Interviewer: A binding site that mixes greasy side chains with charged ones poses a chemical problem: a binder must bury the first without stranding the second. The site here is on phosphoribosylglycinamide formyltransferase 1 from Phycisphaerae, and the binder is a nanobody. Both chains are numbered sequentially from their first residue.
Target sequence: MTTLAVLFSGGGRTVLNLLNKIEDGELNAKIVLAIASKKSISGIDVLADRGLDVAIARQDVDTQEDADNKISAWLNEAKPDLILLCGYLSLLPIEPWMQGKVLNIHPALLPDFGGKGMYGMRVHEAVIAHQKATSGCTVHIVDEEYDHGPTIVQETCEVSSEETPQSLADKVFALECVAYPNAIRMVMQN
Starting nanobody sequence: QVQLVESGGGLVRPGGSLRLSCAASGSTIILYTMGWYRQAPGKQRELVARIDFNDDTDYADSVKGRFTISRDNAKNAVYLQMNSLKPEDTAVYYCNANSIINKDEEYWGQGTQVTVSS

Backbone model:
């Protein structure tokens, strides 16, 4: 059974989707470690209510360096098969043993609309502002740069003439709920 | 496999202080919830203090304000500072480790005797 660590900075809905797929038998994996980027994020209680013990990287007195060191120590002890970024907003330092094991999902068709600062609703607003006909999401292997690394899966949708940022966000999230489990299955099979 | 060894117990007069230490080996404790339990003769083992991997603490009502649990991940150790000791604190004190990765994985030390007597 594939062991997963998940890192998140927000409400945890990407992690919840993975938990639902695991519990439904659609994903043959186990989340052994859940790491919240900081103390105050809303996903901590949501995931704890689902039975996950959530490690908190940045406490009140910590620097980002303190948080990165904790995350590294936790990941080194757990040695999960895969490390999944689930709305994690900081760069994860990549150690040699992690090469090829860190996945991220981004709510755009990379390489377009990626990079530092391009996250959440900002992505969908940018897609609409640039009058794109298509959008979607990308699951990729993480390297040292934001939203770089080899693509594993892309899922696409149409952007209608009536699309709002919110309606696009909803469409893309539905694609993400299929794309991330698919990408995980593809990596596990190899 | 984690091995836990307690130390620091002994005989102390009421109102005194002791500091218990729990040295862990075999694996790091950074992904464990660590705790101190105690058992007096003829009684069930009871939780005294707990510290999780986020350093959040929880205490039995009978020791709040008098006992302090802490952990030092670099030394792979957990401590219990016991102040204002009372005769009713007399017990064998046990260190406990519970893995958050594998929740069936629980370890106990052999215990250290604390006796509070005039």
């Amino acid at each position: 059974m594939t062991t997963l660590a998940v890192l998140f900075s927000g409400g945890g809905r990407t992690v919840l989707n993975l938990l639902n797929k695991i519990e439904d038998g659609e994903l043959n994996a186990k989340i052994v470690l859940a790491i919240a980027s900081k103390k105050s994020i809303s996903g901590i209680d949501v995931l704890a209510d689902r039975g996950l013990d959530v490690a908190i990287a940045r406490q009140d007195v910590d620097t980002q360096e303190d948080a990165d060191n904790k995350i590294s120590a936790w990941l080194n002890e757990a040695k999960p098969d895969l490390i999944l970024l689930c709305g994690y907003l900081s760069l994860l330092p990549i150690e040699p043993w992690m090469q090829g094991k860190v996945l991220n999902i981004h709510p755009a068709l990379l390489p377009d609309f990626g990079g530092k600062g391009m996250y959440g609703m900002r992505v969908h607003e940018a897609v609409i502002a640039h009058q794109k006909a298509t959008s979607g999401c990308t699951v990729h292997i993480v390297d040292e740069e934001y939203d770089h690394g080899p693509t594993i899966v892309q899922e696409t949708c149409e952007v209608s003439s009536e699309e709002t940022p919110q309606s696009l966000a909803d469409k893309v999230f539905a694609l993400e709920c299929v794309a991330y489990p698919n990408a995980i299955r593809m990596v596990m099979q190899n | 496999q984690v091995q836990l060894v307690e130390s620091g117990g002994g005989l102390v007069r009421p109102g005194g202080s002791l500091r218990l230490s729990c040295a862990a080996s075999g694996s790091t404790i950074i992904l464990y919830t660590m705790g101190w339990y105690r058992q007096a003769p003829g009684k069930q083992r009871e939780l005294v203090a707990r510290i999780d991997f986020n350093d959040d603490t929880d205490y039995a009502d009978s020791v709040k304000g008098r006992f302090t649990i802490s952990r030092d991940n670099a030394k792979n150790a957990v401590y219990l500072q016991m102040n204002s000791l009372k005769p009713e604190d007399t017990a064998v004190y046990y260190c406990n480790a519970n893995s958050i990765i594998n929740k069936d994985e629980e370890y106990w030390g052999q215990g250290t005797q604390v006796t509070v007597s005039s």
What does the nanobody face?

Designer: On the target, a helix offers A73, W74, E77 and A78, strands offer K30, I31, L33 and A34, and loops offer V32 and the run from G51 to I56, plus Q59. So there are aliphatic surfaces and one large aromatic ring, but also two acids, D53 and E77, and a base, K30. The nanobody meets them with CDR1 near the helix, CDR2 near the loops and CDR3 between. All of this is in silico: structures and binding outcomes alike are a model's computed judgments of the interface, not measurements.

Interviewer: The first mutant carries I101Y, in CDR3. What does that position do in the parent?

Designer: The binder's I101 rests against the target's V32 and A78. The mutant is much less likely to bind, by the model, so the parent stays. No reliable placement emerges for Y101, so there are no new contacts to read. Perhaps the larger, more polar side chain does not fit in this context.

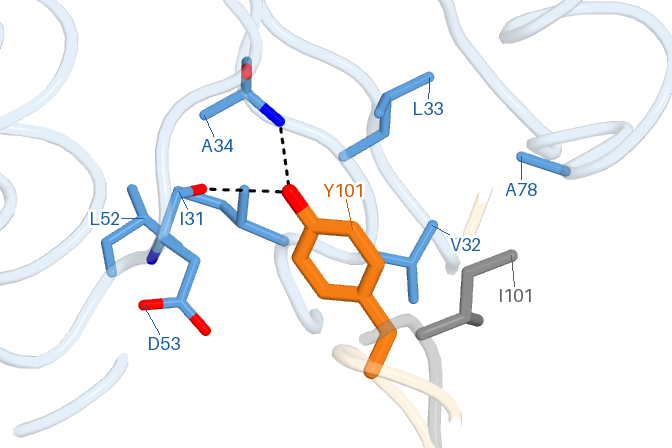
Close-up of I101Y, with the old side chain gray, the new one orange and the target's residues, including V32, A78 and D53, blue. Throughout, dashed lines are the polar contacts of just the one model drawn; some don't hold up in repeat predictions, and the text doesn't count them.

Interviewer: The next mutant combines I30Q in CDR1, F53Y in CDR2 and I101Q in CDR3. What do the old residues touch?

Designer: I30 lies against the target's A73, W74 and E77, F53 against D53, V54 and A55, and I101 against V32 and A78. Together the substitutions are predicted to be very harmful, and the parent is kept. The model cannot place any of the three new side chains with confidence. All three add polarity to largely greasy contacts, a plausible cost, but their effects cannot be separated.

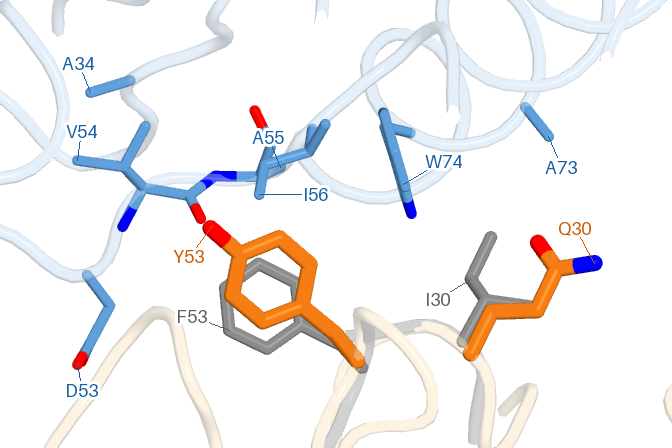
Close-up of F53Y and I30Q, the variant laid onto the parent's pose, with target residues V54, A55, A73 and W74.

Interviewer: Now a single substitution, F53I. How does it fare?

Designer: F53 touches the target's D53, V54 and A55. Replacing it is predicted to improve binding greatly, so I53 is carried forward. The new side chain keeps only the contact with A55, so a count of neighbors would not foretell this. I infer that a compact aliphatic group suits the small alanine better than a broad ring does.

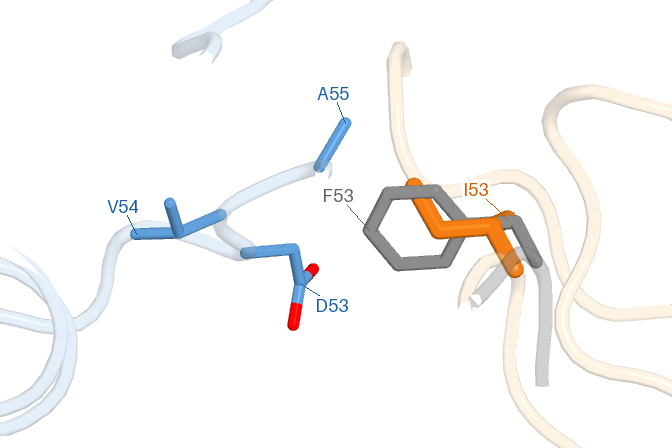
Close-up of F53I, with target residues D53, V54 and A55.

Interviewer: On that new parent, one mutant joins I30T, L31A and I53L. What is at stake?

Designer: Much of the greasy contact: I30 on the target's A73, W74 and E77, L31 on W74, E77 and A78, and I53 on A55. The mutant is less likely to bind, by the model, and is set aside. The whole pose shifts. T30 now meets K70 and A73, and its backbone hydrogen-bonds to W74; A31 loses A78; L53 reaches W74 as well as A55. The smaller side chains at 30 and 31 probably bury less surface, though no single substitution can be blamed.

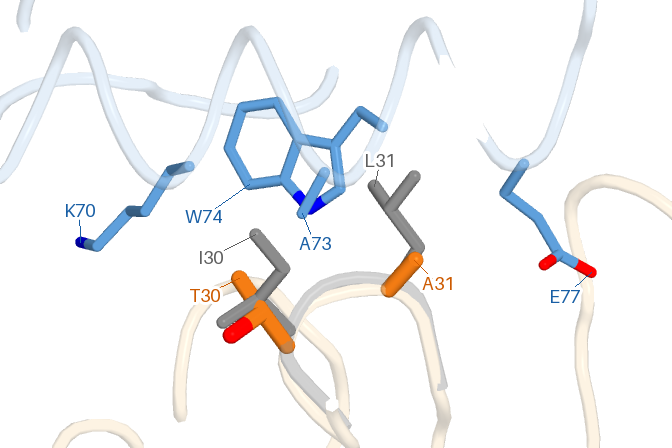
Close-up of L31A and I30T, the old binder laid onto the new pose, with target residues K70, A73, W74 and E77.

Interviewer: Next come T28S, I30L and I101L together. What do they replace?

Designer: T28 sits against the target's E77, I30 against A73, W74 and E77, and I101 against V32 and A78. The trio is predicted to be helpful, and all three substitutions join the parent. S28 has only marginal contact with E77, L30 keeps A73 and W74, and L101 keeps both old neighbors. Elsewhere, the side chain of K103 gains a hydrogen bond to the backbone of G51. These modest changes do not clearly explain the gain or say which substitution matters.

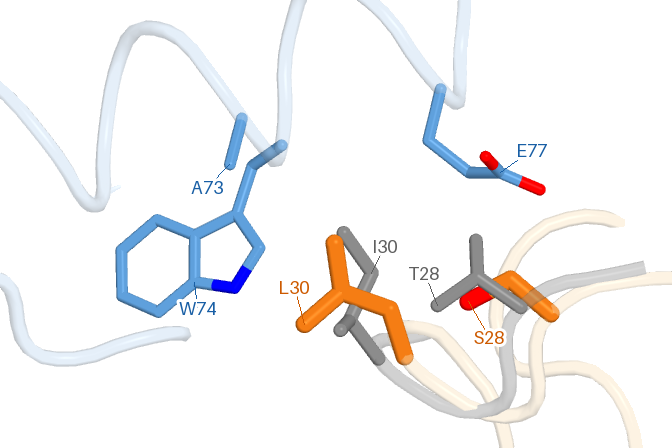
Close-up of I30L and T28S, with target residues A73, W74 and E77.

Interviewer: Then D52N, I100V and L101Y, which brings tyrosine back to position 101. Does the altered setting matter?

Designer: D52 has no steady target contact, I100 touches the target's D53, and L101 touches V32 and A78. This mutant is more likely to bind, by the model, and becomes the parent. N52 still has no steady contact and V100 stays by D53. Y101 now meets V32, L33, L52 and D53, while its side chain hydrogen-bonds to the backbone of A34 and D53. That mix of ring and hydroxyl contacts may well help, but the three substitutions arrive together. Nor do the contacts explain why tyrosine fares so differently here than in the starting design.

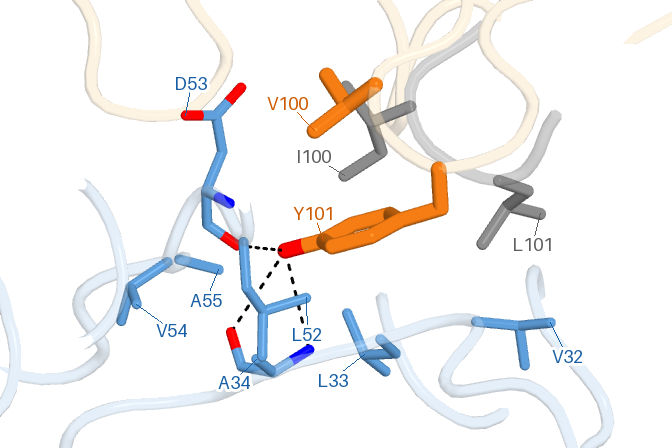
Close-up of L101Y and I100V, with target residues V32, L33, A34, L52 and D53.

Interviewer: Position 53 again, alone: I53T. Isoleucine and threonine are similar in shape, so what does the model make of it?

Designer: I53 rests on the target's A55. Its replacement is predicted to impair binding severely, and the parent keeps I53. The model finds no dependable position for T53. Since threonine trades part of a greasy side chain for a hydroxyl, the likely lesson is that this spot needs hydrophobic character as well as modest size.

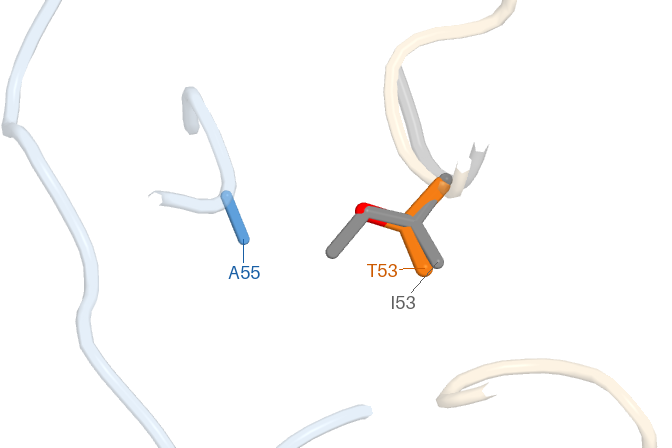
Close-up of I53T, with target residue A55.

Interviewer: What about L30I, L31P and V100D in one mutant?

Designer: In the parent, L30 covers the target's A73 and W74, L31 covers W74, E77 and A78, and V100 lies by D53. The combination is predicted to be very harmful and goes no further. The pose moves: I30 adds K70, P31 keeps only E77, and D100 has no steady contact. Y101 loses both its hydrogen bonds and its contact with L52, though Y32 gains a hydrogen bond to E77. Placing an acid near the target's acidic D53 is a plausible source of repulsion, but the trial does not isolate it.

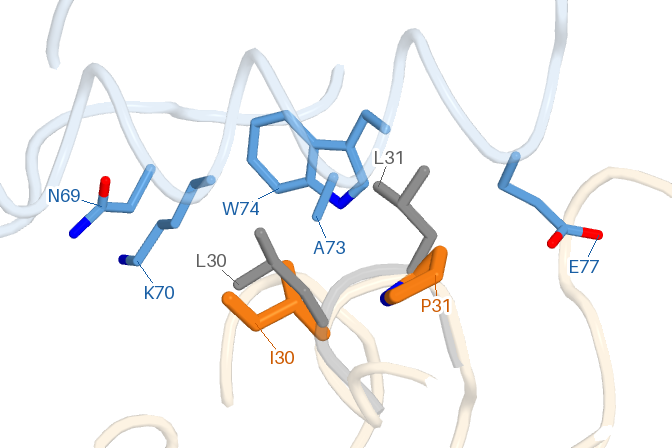
Close-up of L30I and L31P, the old binder laid onto the new pose, with target residues K70, A73, W74 and E77.

Interviewer: The next set is L30M, L31F and Y101W, all sizeable hydrophobic side chains. What happens?

Designer: L30 and L31 cover the helix as before, and Y101 combines its greasy contacts with two hydrogen bonds. The mutant is much less likely to bind, by the model, so the parent stands. M30 holds A73 and W74, but F31 loses A78, and W101 keeps only V32 and L33. Tryptophan has no hydroxyl to replace tyrosine's, which may contribute; the share of each substitution is unknown.

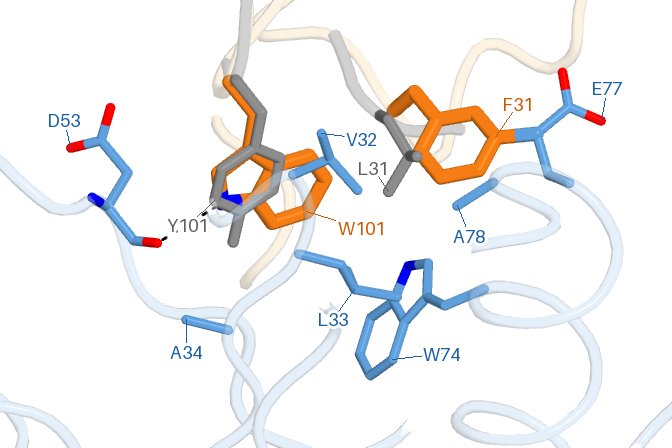
Close-up of Y101W and L31F, with target residues V32, L33, D53, W74, E77 and A78.

Interviewer: Now S28T, L30I and N54D. What is N54 doing?

Designer: A great deal. Its side chain hydrogen-bonds to the backbone of the target's V54 and I56, its own backbone hydrogen-bonds to Q59, and it touches A55 and I56. S28 barely meets E77, and L30 lies on A73 and W74. Together the substitutions are predicted to impair binding badly, and none is kept. The model settles on no clear arrangement for them. Aspartate puts a negative charge where a neutral amide makes those bonds, a possible cause that remains unisolated.

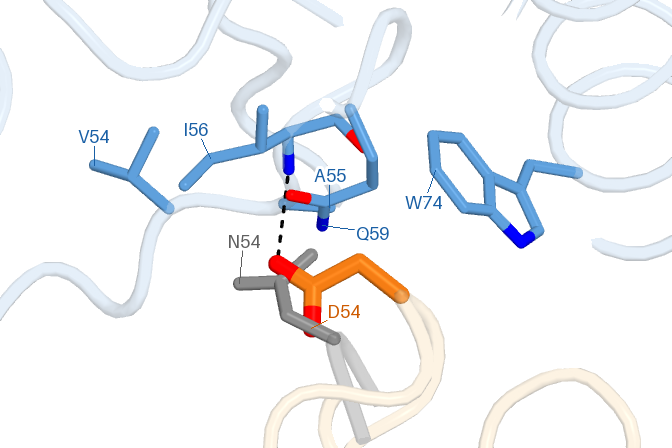
Close-up of N54D, with target residues V54, A55, I56 and Q59.

Interviewer: S28I comes by itself. Can a greasier residue use the space near E77?

Designer: S28 has only slight contact with the target's E77. The substitution is predicted to be harmful, though not drastically, and S28 remains. I28 actually makes fuller contact with E77. A purely greasy side chain is probably a poor partner for a charged acid, so more contact is not better contact here.

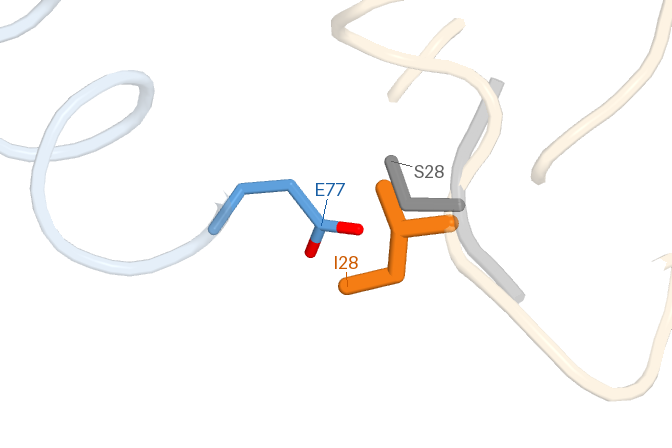
Close-up of S28I, with target residue E77.

Interviewer: Next, L30Y, I53V and Y101F in one mutant?

Designer: L30 touches the target's A73 and W74, I53 touches A55, and Y101 has its ring contacts and two hydrogen bonds. The mutant is much less likely to bind, by the model, and the parent is unchanged. None of the new side chains gets a trustworthy placement, so the contacts cannot apportion the loss.

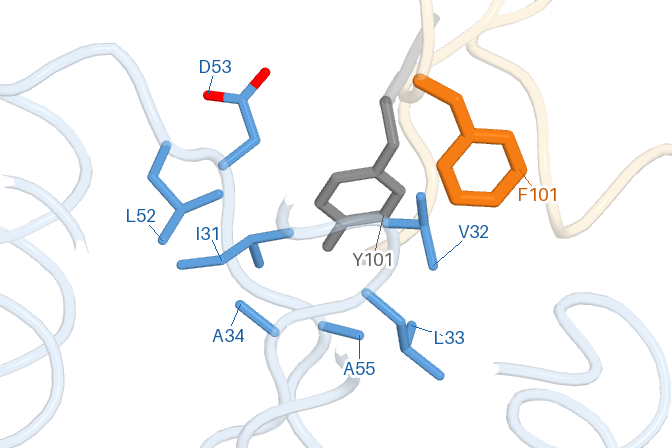
Close-up of Y101F, the variant laid onto the parent's pose, with target residues V32, L33, A34, L52 and D53.

Interviewer: And Y101F alone, which removes just the hydroxyl?

Designer: Y101 touches V32, L33, L52 and D53 on the target and hydrogen-bonds to the backbone of A34 and D53. Losing the hydroxyl is predicted to impair binding, by a plain rather than a large margin, so Y101 stays. F101 still meets V32, L33 and L52, and adds A34, but both hydrogen bonds and the D53 contact are gone. The hydroxyl appears to earn its place.

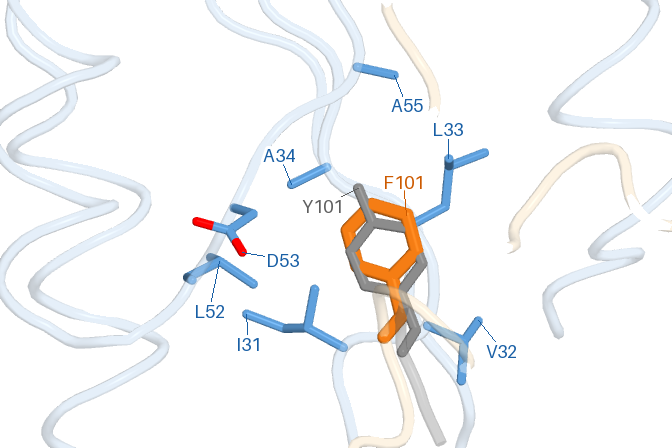
Close-up of Y101F, with target residues V32, L33, A34, L52 and D53.

Interviewer: The next mutant has L30I, N54K and V100K. How do two added lysines do?

Designer: L30 covers A73 and W74, N54 holds the target's loop through its hydrogen bonds, and V100 sits by D53. The trio is predicted to be very harmful and is dropped. No confident contacts replace the old ones. A long, charged lysine is an unlikely substitute for N54's compact amide, but the trial cannot separate that from the other changes.

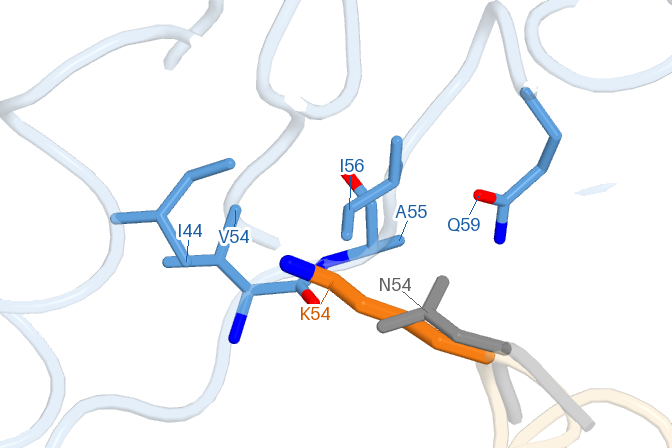
Close-up of N54K, the variant laid onto the parent's pose, with target residues V54, A55, I56 and Q59.

Interviewer: Then S28N, N54R and N102S?

Designer: S28 barely reaches E77, N54 bonds to the loop as before, and N102 hydrogen-bonds to the target's K30. This mutant is much less likely to bind, by the model, and the parent holds. The new residues have no well-defined placement. Arginine's bulk and charge at 54 could be at fault, but so could the loss of N102.

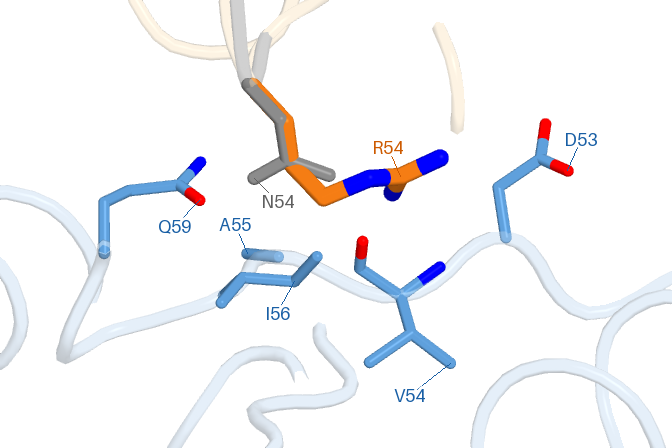
Close-up of N54R, the variant laid onto the parent's pose, with target residues D53, V54, A55, I56 and Q59.

Interviewer: And L31N, N54D and K103R?

Designer: L31 lies on the target's W74, E77 and A78, N54 bonds to the loop, and K103 forms a salt bridge with D53. The combination is predicted to impair binding greatly, and the parent survives intact. Again the model offers no firm contacts. K103R preserves the positive charge, so charge alone cannot account for any harm it does; L31N puts a polar group on a greasy patch, which may matter more.

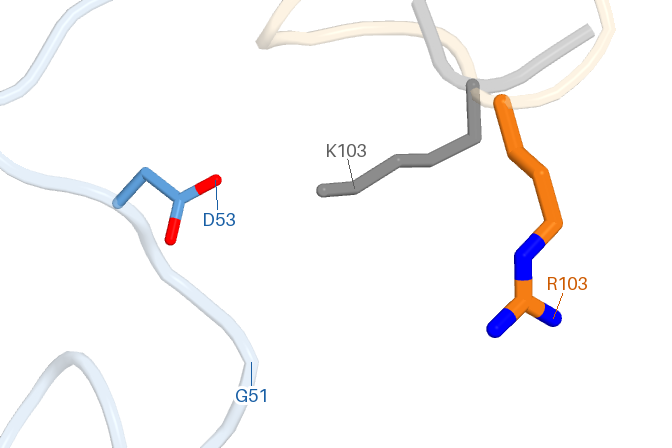
Close-up of K103R, the variant laid onto the parent's pose, with target residues G51 and D53.

Interviewer: So which design is the overall best?

Designer: The parent formed by D52N, I100V and L101Y, on top of F53I, T28S and I30L. It is predicted to bind far better than the starting design, with a confident modelled interface. Whether it really binds is unknown.
Final nanobody sequence: QVQLVESGGGLVRPGGSLRLSCAASGSSILLYTMGWYRQAPGKQRELVARININDDTDYADSVKGRFTISRDNAKNAVYLQMNSLKPEDTAVYYCNANSVYNKDEEYWGQGTQVTVSS

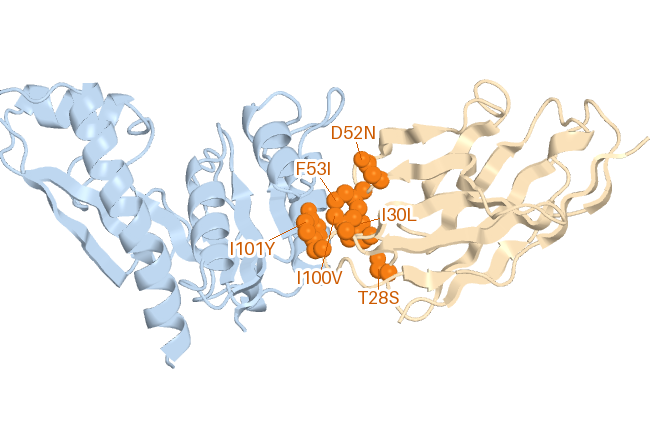
The whole final complex, with the target pale blue, the binder pale orange and the side chains that differ from the start shown as orange spheres.

Interviewer: What, then, does this target want from a binder?

Designer: The clearest evidence comes from single substitutions. At 53, facing the target's A55, the predictions favor isoleucine over both phenylalanine and threonine: compact and greasy. At 101, tyrosine beats phenylalanine in the final setting, pairing ring contacts with hydrogen bonds, yet it fails in the starting design, so its value depends on its surroundings. At 28, near E77, small and polar serine is favored over isoleucine.

The rest is less certain, because those substitutions come in groups. Leucines at 30 and 31 cover A73, W74, E77 and A78, and every mutant that replaces L31 does worse, as does every one that puts a polar residue at 30. N54 seems worth keeping for its hydrogen bonds to the loop: aspartate, lysine and arginine there all appear only in strongly disfavored mutants. Near D53, the predictions favor a small aliphatic residue at 100, with K103 supplying the salt bridge, and N102 is best left to bond K30. What to avoid, then, is polarity on the greasy patches, an added acid beside D53, and trust in contact counts alone.